# Designing a nanobody against a bacterial response regulator

The target is a response regulator transcription factor from an Ignavibacteria bacterium, possibly just one domain of it. The site combines a largely hydrophobic helical surface with a neighboring loop.

Target sequence: MKKVLIADDNKYMLDALQEIIQIGGYRAEVADVDRPFKLSNELPDLILMDIKMSGKDGRVICRELKSKLKTKNIPIILLSASHQLHDSALEAGADDFMAKPFSMNELLEKINNLLIKK

Starting nanobody: QVQLVESGGGSVQAGGSLRLSCAASGSTISDYGMAWFRQAPGKGREGVAVIYAGIILWDAVKGRFTISQDNAKNTLYLQMNSLKPEDTAMYYCAAIPRGASILAFFRPESYQYWGQGTQVTVSS

A model of the two together, with the target as the first chain:
């Protein structure tokens, strides 16, 4: 079962994303957004990450992950309330971007497409 | 406790557009799952669109209707484009408190708060 890591400091969004990921047939893991970002020893198969999180910038974290051999191949979707961050998200190395609001079906389609690529 | 009041309904010819509004008071709509339902004469209420936490959970009229909310105005919207006679119905705004399973958002009986409805009539 593929594992999707969720990093978002909005409790309602986090609860919804967990259930949507499970409906899609994936295992959901929640990142600890109150501490410096760190992956567990069992790496996720895909990361959903909000750009603005409790004083952190998801684009900076994305760039760091894409710079390391162990993590550069993990697909990352960046989320934002603003369409205007699309280009900067892709510049940071994100594999895809979603502006809020977005549909559940669109999210699951993007996750599936990224998880079946080789 | 939230109170919901719909507006923006009316009569329109096929192909036309309407924008429904649902003004909320008493509580902040960002704390709720918000939905539009409709009921045509002689039929049950059916879900039209559901939004929760910035995620559109369901959109029964794909490509023609768009649900949105403006948290600053405490208002839910339904933009209705390319209207057809089959869209004729009473349209209702509804709210369900957070903490419900996503599956509950698709069932009218799960919603605790309802507006009075606004009539949309589409003539050929």
């Amino acid at each position: 079962m593929k594992k999707v890591l969720i990093a978002d400091d909005n409790k309602y969004m986090l609860d919804a994303l967990q259930e949507i990921i499970q409906i899609g047939g994936y295992r959901a893991e929640v990142a600890d957004v109150d501490r410096p970002f760190k992956l567990s020893n069992e790496l996720p198969d895909l990361i959903l990450m909000d750009i603005k999180m409790s004083g952190k910038d998801g684009r900076v974290i994305c760039r760091e992950l894409k710079s390391k051999l162990k993590t550069k191949n993990i697909p990352i979707i960046l989320l934002s309330a603003s369409h205007q961050l699309h280009d900067s998200a892709l510049e940071a190395g994100a594999d895809d971007f979603m502006a809020k609001p977005f549909s559940m079906n669109e999210l699951l389609e993007k996750i599936n497409n990224l998880l079946i690529k080789k | 406790q939230v109170q919901l009041v719909e507006s923006g309904g009316g009569s329109v010819q096929a192909g036309g557009s309407l924008r429904l509004s649902c003004a909320a008071s008493g509580s902040t709509i960002s704390d709720y799952g918000m939905a539009w339902f409709r009921q045509a004469p002689g039929k049950g209420r059916e879900g039209v669109a559901v939004i929760y936490a910035g995620i559109i959970l369901w959109d029964a009229v794909k490509g023609r209707f768009t649900i949105s909310q403006d948290n600053a105005k405490n208002t839910l919207y339904l933009q209705m484009n390319s209207l057809k006679p089959e869209d004729t119905a009473m349209y209702y705004c509804a709210a369900i408190p957070r903490g419900a399973s996503i599956l509950a958002f698709f069932r009218p009986e799960s919603y605790q708060y309802w507006g009075q409805g606004t009539q949309v009539t589409v003539s050929s």

Numbering runs sequentially along each chain, without an antibody scheme. The target's helices contribute Y12, M13, A16, L17, E19, I20, I23 and M104, and its loop runs from K100 to S103.

Every structure and binding outcome here is computed, not measured. Each variant carries substitutions in the binder and is compared with the baseline, the best design so far.

## 1. Positions 31 and 101

Q: D to G at position 31 alters a CDR1 residue hydrogen-bonded to target Y12, and S to N at position 101 a CDR3 residue hydrogen-bonded to target E19. Is this variant predicted to bind less well than the baseline?

A: No, about as well, and the baseline stays. Both bonds disappear, as do binder R98's contacts with target Y12 and binder I102's with target A16. A new hydrogen bond from binder Y52 to target D15 may compensate.

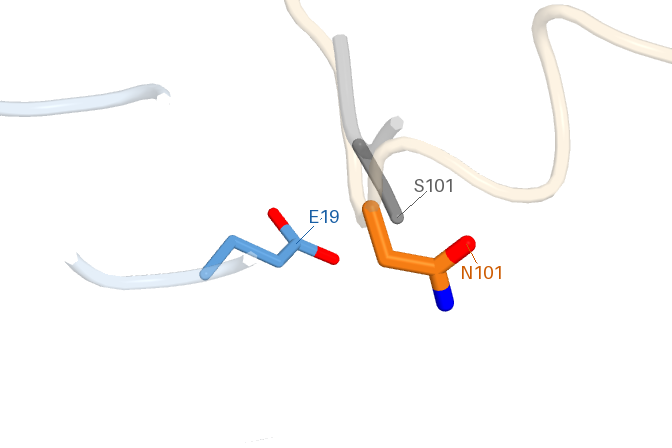
S to N at position 101 beside target E19, with the old side chain gray, the new one orange and target residues blue. Throughout, dashed lines are the polar contacts of just the one model drawn; the text goes by what most predictions agree on, which may be fewer bonds.

## 2. Positions 53 and 110

Q: Next come A to L at position 53, in CDR2 against target Y12, and S to G at position 110, a CDR3 residue without lasting target contact. Is the variant expected to keep, gain or lose binding?

A: It is likely to gain a great deal, and becomes the baseline. Binder L53 reaches target M13 as well as Y12, and binder L57 meets target M104. Binder I55 loses target L17, and binder R98 its hydrogen bond to target Y12. Leucine plausibly covers more hydrophobic surface than alanine, though G110, still away from the target, may contribute.

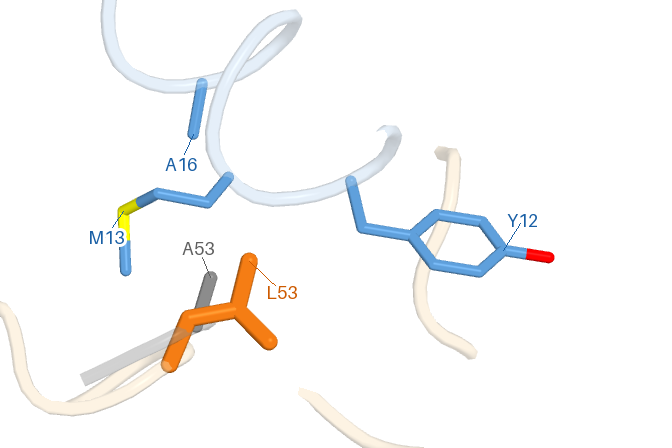
A to L at position 53 with target Y12, M13 and A16.

## 3. Positions 51 and 53

Q: I to V at position 51 changes a residue grazing target P101, and L to F at position 53 one resting on target Y12 and M13. How does the predicted affinity compare?

A: It falls far short of the baseline, with no reliable binding pose. The rigid ring may crowd the space leucine fits, or the smaller valine may support CDR2 less well.

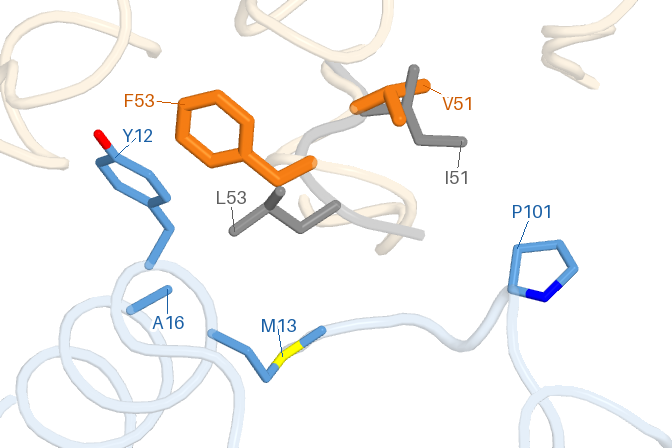
L to F at position 53 and I to V at position 51, overlaid on the earlier pose, with target Y12, M13, A16 and P101.

## 4. Positions 54, 98 and 99

Q: This variant has G to Y at position 54, R to K at position 98 and G to V at position 99. The first glycine makes a backbone hydrogen bond with target F102, the arginine leans on target Y12, and the second glycine brushes Y12. Is weaker binding predicted?

A: Yes, much weaker, and the complex cannot be modelled with confidence. Replacing two glycines adds bulk and restricts the backbone, which may distort the loops.

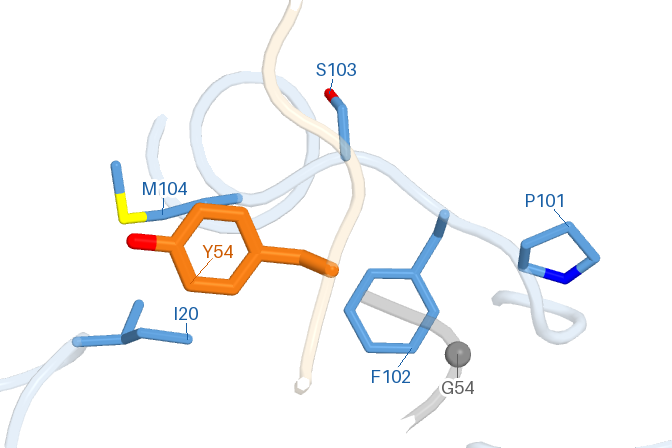
G to Y at position 54, overlaid on the earlier pose, with target I20 and P101 through M104.

## 5. Positions 53, 54 and 57

Q: L to F at position 53 joins G to A at position 54 and L to R at position 57. The original residues contact target Y12 and M13, the F102 backbone, and M104, respectively. Should we expect binding to hold, rise or fall?

A: It is likely to fall sharply, and no dependable pose emerges. Arginine brings charge to a hydrophobic contact, but F53, shared with variant 3, is also suspect.

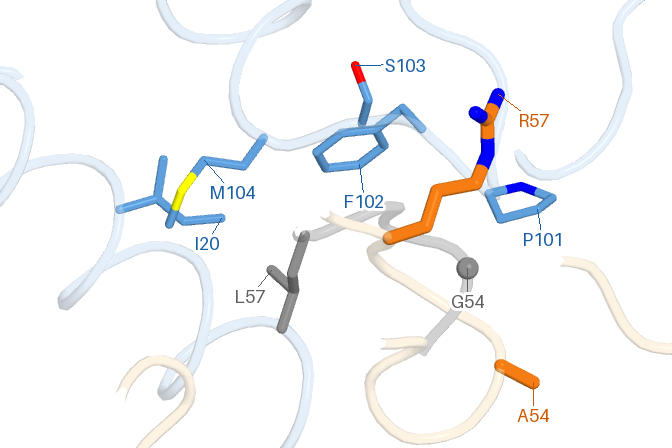
L to R at position 57 and G to A at position 54 with target I20 and P101 through M104.

## 6. Positions 54, 56 and 102

Q: Consider G to D at position 54, I to E at position 56 and I to V at position 102. Binder G54 bonds to target F102's backbone, while I56 bonds to the backbones of target F102 and M104 and touches S103. Binder I102, in CDR3, lies across target A16, E19, I20 and I23. How does the modelled affinity compare?

A: It falls well below the baseline. The backbone bonds survive and binder D54 touches target P101, but the shorter V102 misses target I20 and I23. Lost hydrophobic coverage and two added charges could each be costly.

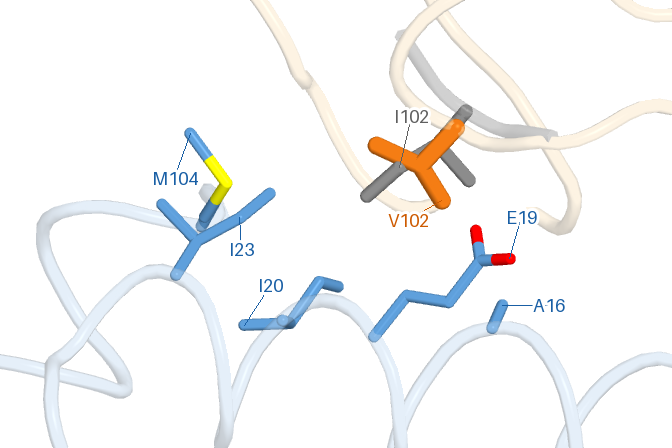
I to V at position 102 with target A16, E19, I20, I23 and M104.

## 7. Positions 55 and 98

Q: I to V at position 55 shortens a side chain nestled among target M13, I20, F102 and M104. R to F at position 98 replaces one against target Y12. Is the variant predicted to bind less well?

A: Yes, far less well. Binder F98 keeps target Y12, but binder V55 and I102 both lose target I20, which binder L57 picks up. The missing methyl group may loosen the interface core, although F98 could share responsibility.

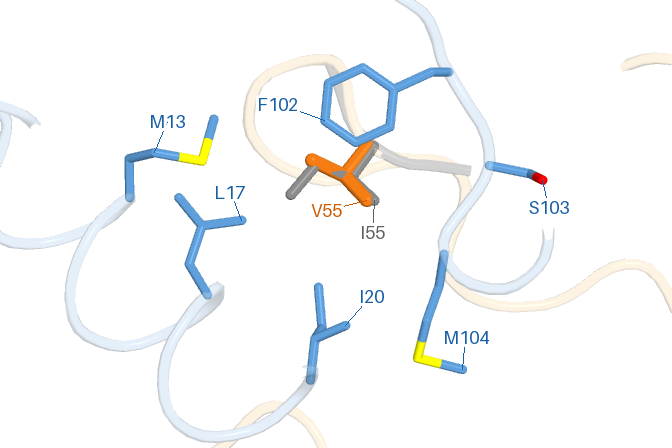
I to V at position 55 with target M13, L17, I20, F102, S103 and M104.

## 8. Positions 52, 56 and 99

Q: Y to L at position 52 accompanies I to E at position 56 and G to L at position 99. The tyrosine covers target A16, the isoleucine pairs with the target's F102 to M104 stretch, and the glycine skims target Y12. Is a gain, a loss or no change expected?

A: A large loss is likely, and the binder's placement becomes uncertain. Losing the aromatic ring, adding charge or crowding CDR3 could each explain it.

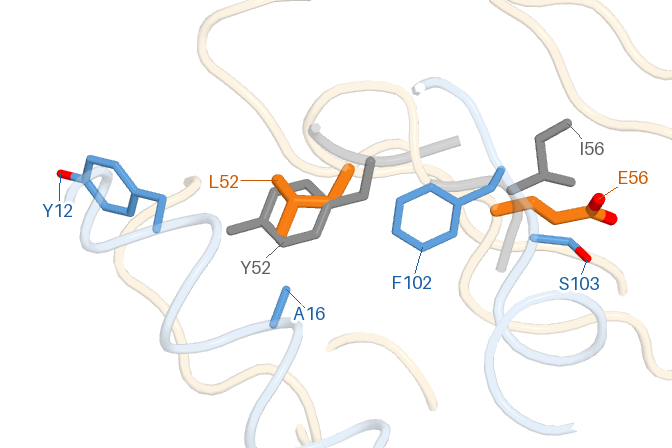
I to E at position 56 and Y to L at position 52 with target Y12, A16, F102 and S103.

## 9. Positions 56, 57 and 101

Q: I to V at position 56, L to M at position 57 and S to A at position 101 alter residues that pair with the target loop, touch target M104 and hydrogen-bond to target E19, respectively. Where does the predicted affinity stand?

A: Far below the baseline. Binder V56 keeps its contacts, but M57 trades target M104 for I20, and A101 cannot make serine's bond. Binder I102 also loses target I20 and I23, suggesting disturbed hydrophobic packing.

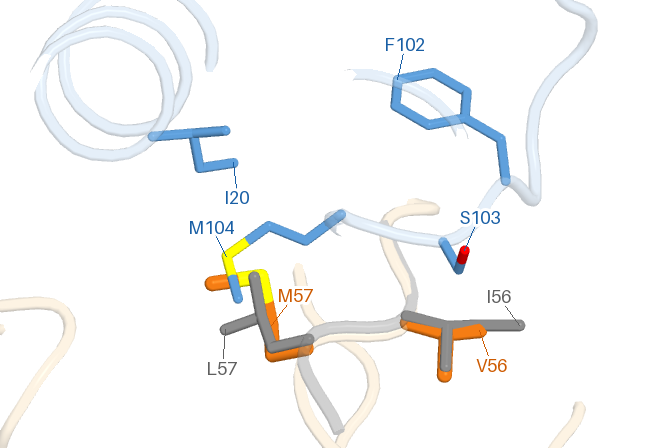
I to V at position 56 and L to M at position 57 with target I20, F102, S103 and M104.

## 10. Positions 54 and 56

Q: G to D at position 54 and I to P at position 56 replace residues that both bond to target F102's backbone, the isoleucine also to M104's. Is binding predicted to weaken?

A: Yes, greatly, with no credible pose. Proline lacks a backbone NH and probably disrupts the pairing, which D54 and E56 preserve in variant 6.

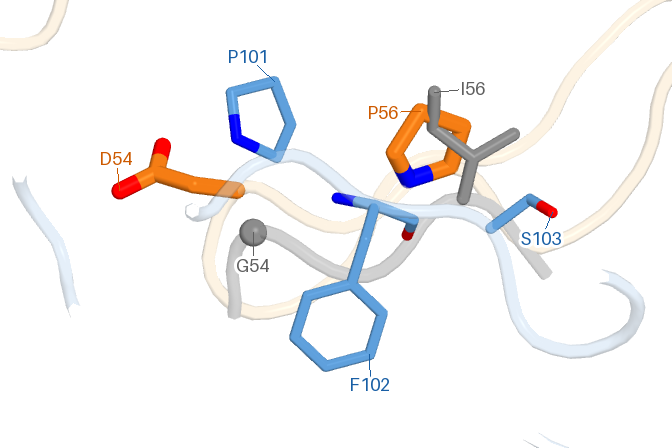
I to P at position 56 and G to D at position 54, overlaid on the earlier pose, with target P101, F102 and S103.

## 11. Positions 28, 105 and 106

Q: T to P at position 28 and F to K at position 105 change residues without lasting target contact, while F to M at position 106 changes one grazing target M104. Is binding expected to hold, improve or decline?

A: It is likely to improve, and this becomes the baseline. Binder M106 settles against target M104 and binder L103 against target I23, though binder S101 loses its bond to target E19. Flexible methionine may fit better than phenylalanine, while P28 and K105, still off the target, could act indirectly.

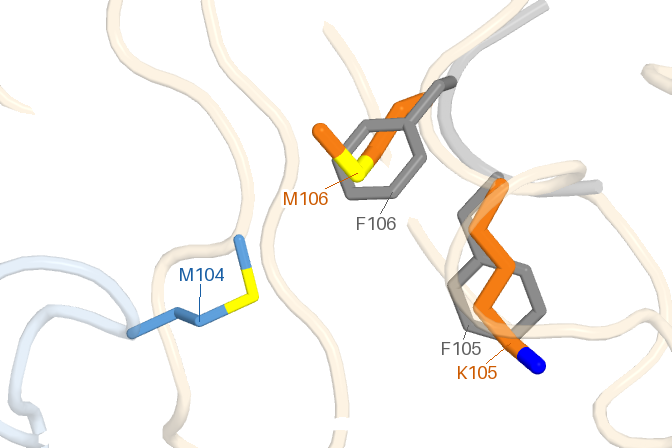
F to M at position 106 and F to K at position 105 with target M104.

## 12. Positions 58 and 99

Q: W to Y at position 58, in CDR2, comes with G to T at position 99, in CDR3. Neither original residue now holds a target contact. How does the computed affinity compare?

A: It surpasses the baseline, and both substitutions are carried forward. Neither new residue engages the target, so the contacts leave the gain unexplained.

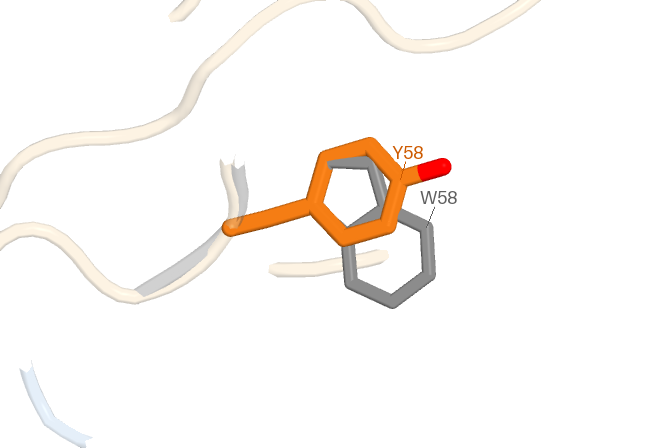
W to Y at position 58, with no target residue near enough to draw.

## 13. Positions 57 and 101

Q: L to T at position 57 replaces a side chain against target M104, and S to G at position 101 one that now just brushes target E19. Is the variant predicted to bind less well?

A: Yes, much less well. Binder T57 hardly reaches target M104, and binder M106 loses it too, although binder I56 regains target S103. Short, polar threonine probably leaves M104 poorly covered, and glycine may loosen CDR3.

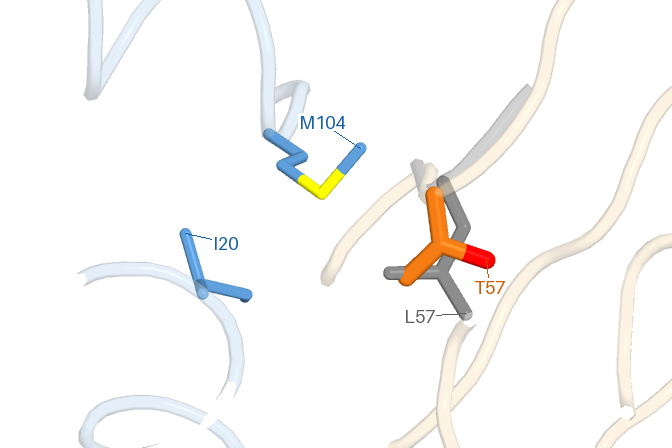
L to T at position 57 with target I20 and M104.

## 14. Positions 54 and 55

Q: G to S at position 54 alters a backbone partner of target F102, and I to T at position 55 the residue amid target M13, I20, F102 and M104. Is binding expected to be kept, gained or lost?

A: A large loss is likely, with no trustworthy pose. Threonine is shorter and brings a hydroxyl into a greasy pocket, a plausible cause, though serine may also matter.

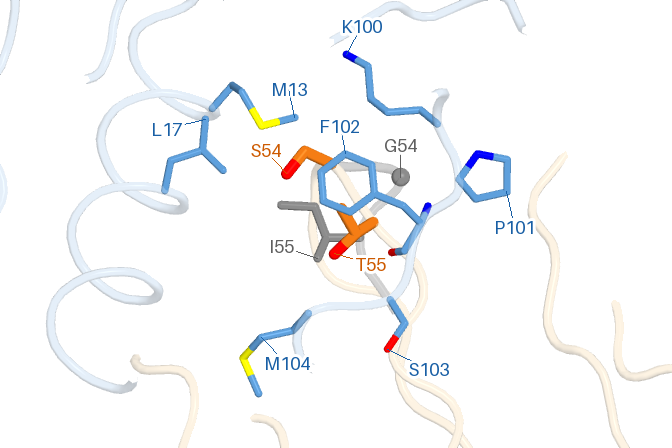
I to T at position 55 and G to S at position 54, overlaid on the earlier pose, with target M13, L17 and K100 through M104.

## 15. Positions 54 and 103

Q: G to P at position 54 changes the same partner of target F102, and L to D at position 103 a residue resting on target I23. How does the predicted affinity compare?

A: It falls far short of the baseline. Binder P54 keeps the backbone bond and touches target M13, K100 and P101, but binder L53 loses target Y12 and M13, and binder I102 loses target A16. Binder D103 leaves the target. Proline may displace its neighbor, and aspartate seems ill suited to I23.

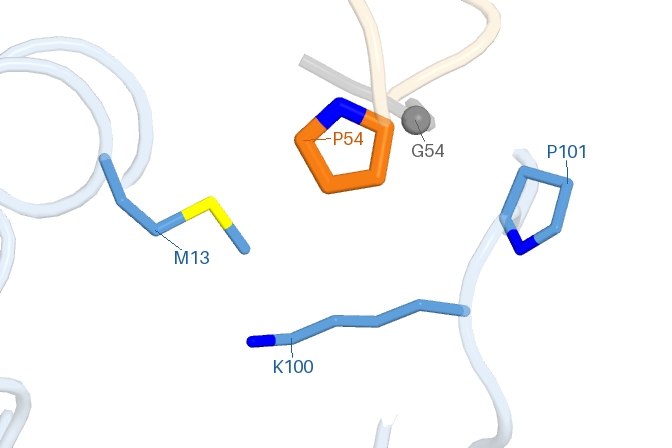
G to P at position 54 with target M13, K100 and P101.

## What this target wants

The best design is variant 12, which also inherits the substitutions of variants 2 and 11. It has a confidently modelled interface and is predicted to bind far better than the start.

Final sequence: QVQLVESGGGSVQAGGSLRLSCAASGSPISDYGMAWFRQAPGKGREGVAVIYLGIILYDAVKGRFTISQDNAKNTLYLQMNSLKPEDTAMYYCAAIPRTASILAKMRPEGYQYWGQGTQVTVSS

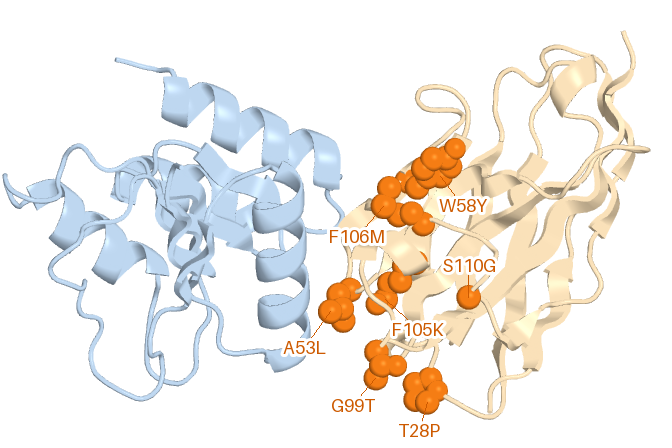
The final complex, with the target pale blue, the binder pale orange and side chains that differ from the start as orange spheres.

The predictions favor backbone pairing surrounded by well-fitted hydrophobic side chains. In CDR2, binder G54 and I56 pair with target F102, and I56 also with M104. Binder I55 fills the pocket formed by target M13, I20, F102 and M104. Around it, aromatic Y52 covers target A16, leucine at 53 spans target Y12 and M13, and leucine at 57 meets target M104.

In CDR3, the predictions favor a full-length isoleucine at 102 across the target helix, with its backbone bonded to target E19. Binder L103 covers target I23, flexible M106 adds to the cover on target M104, and R98 rests on target Y12. The starting side-chain hydrogen bonds to target Y12 and E19 appear dispensable.

The predictions disfavor shortening binder I55 or I102, phenylalanine at 53, any tested replacement of G54 or I56, and polar or charged residues at 55, 57 or 103. Because every variant combines substitutions, these preferences remain inferences from patterns.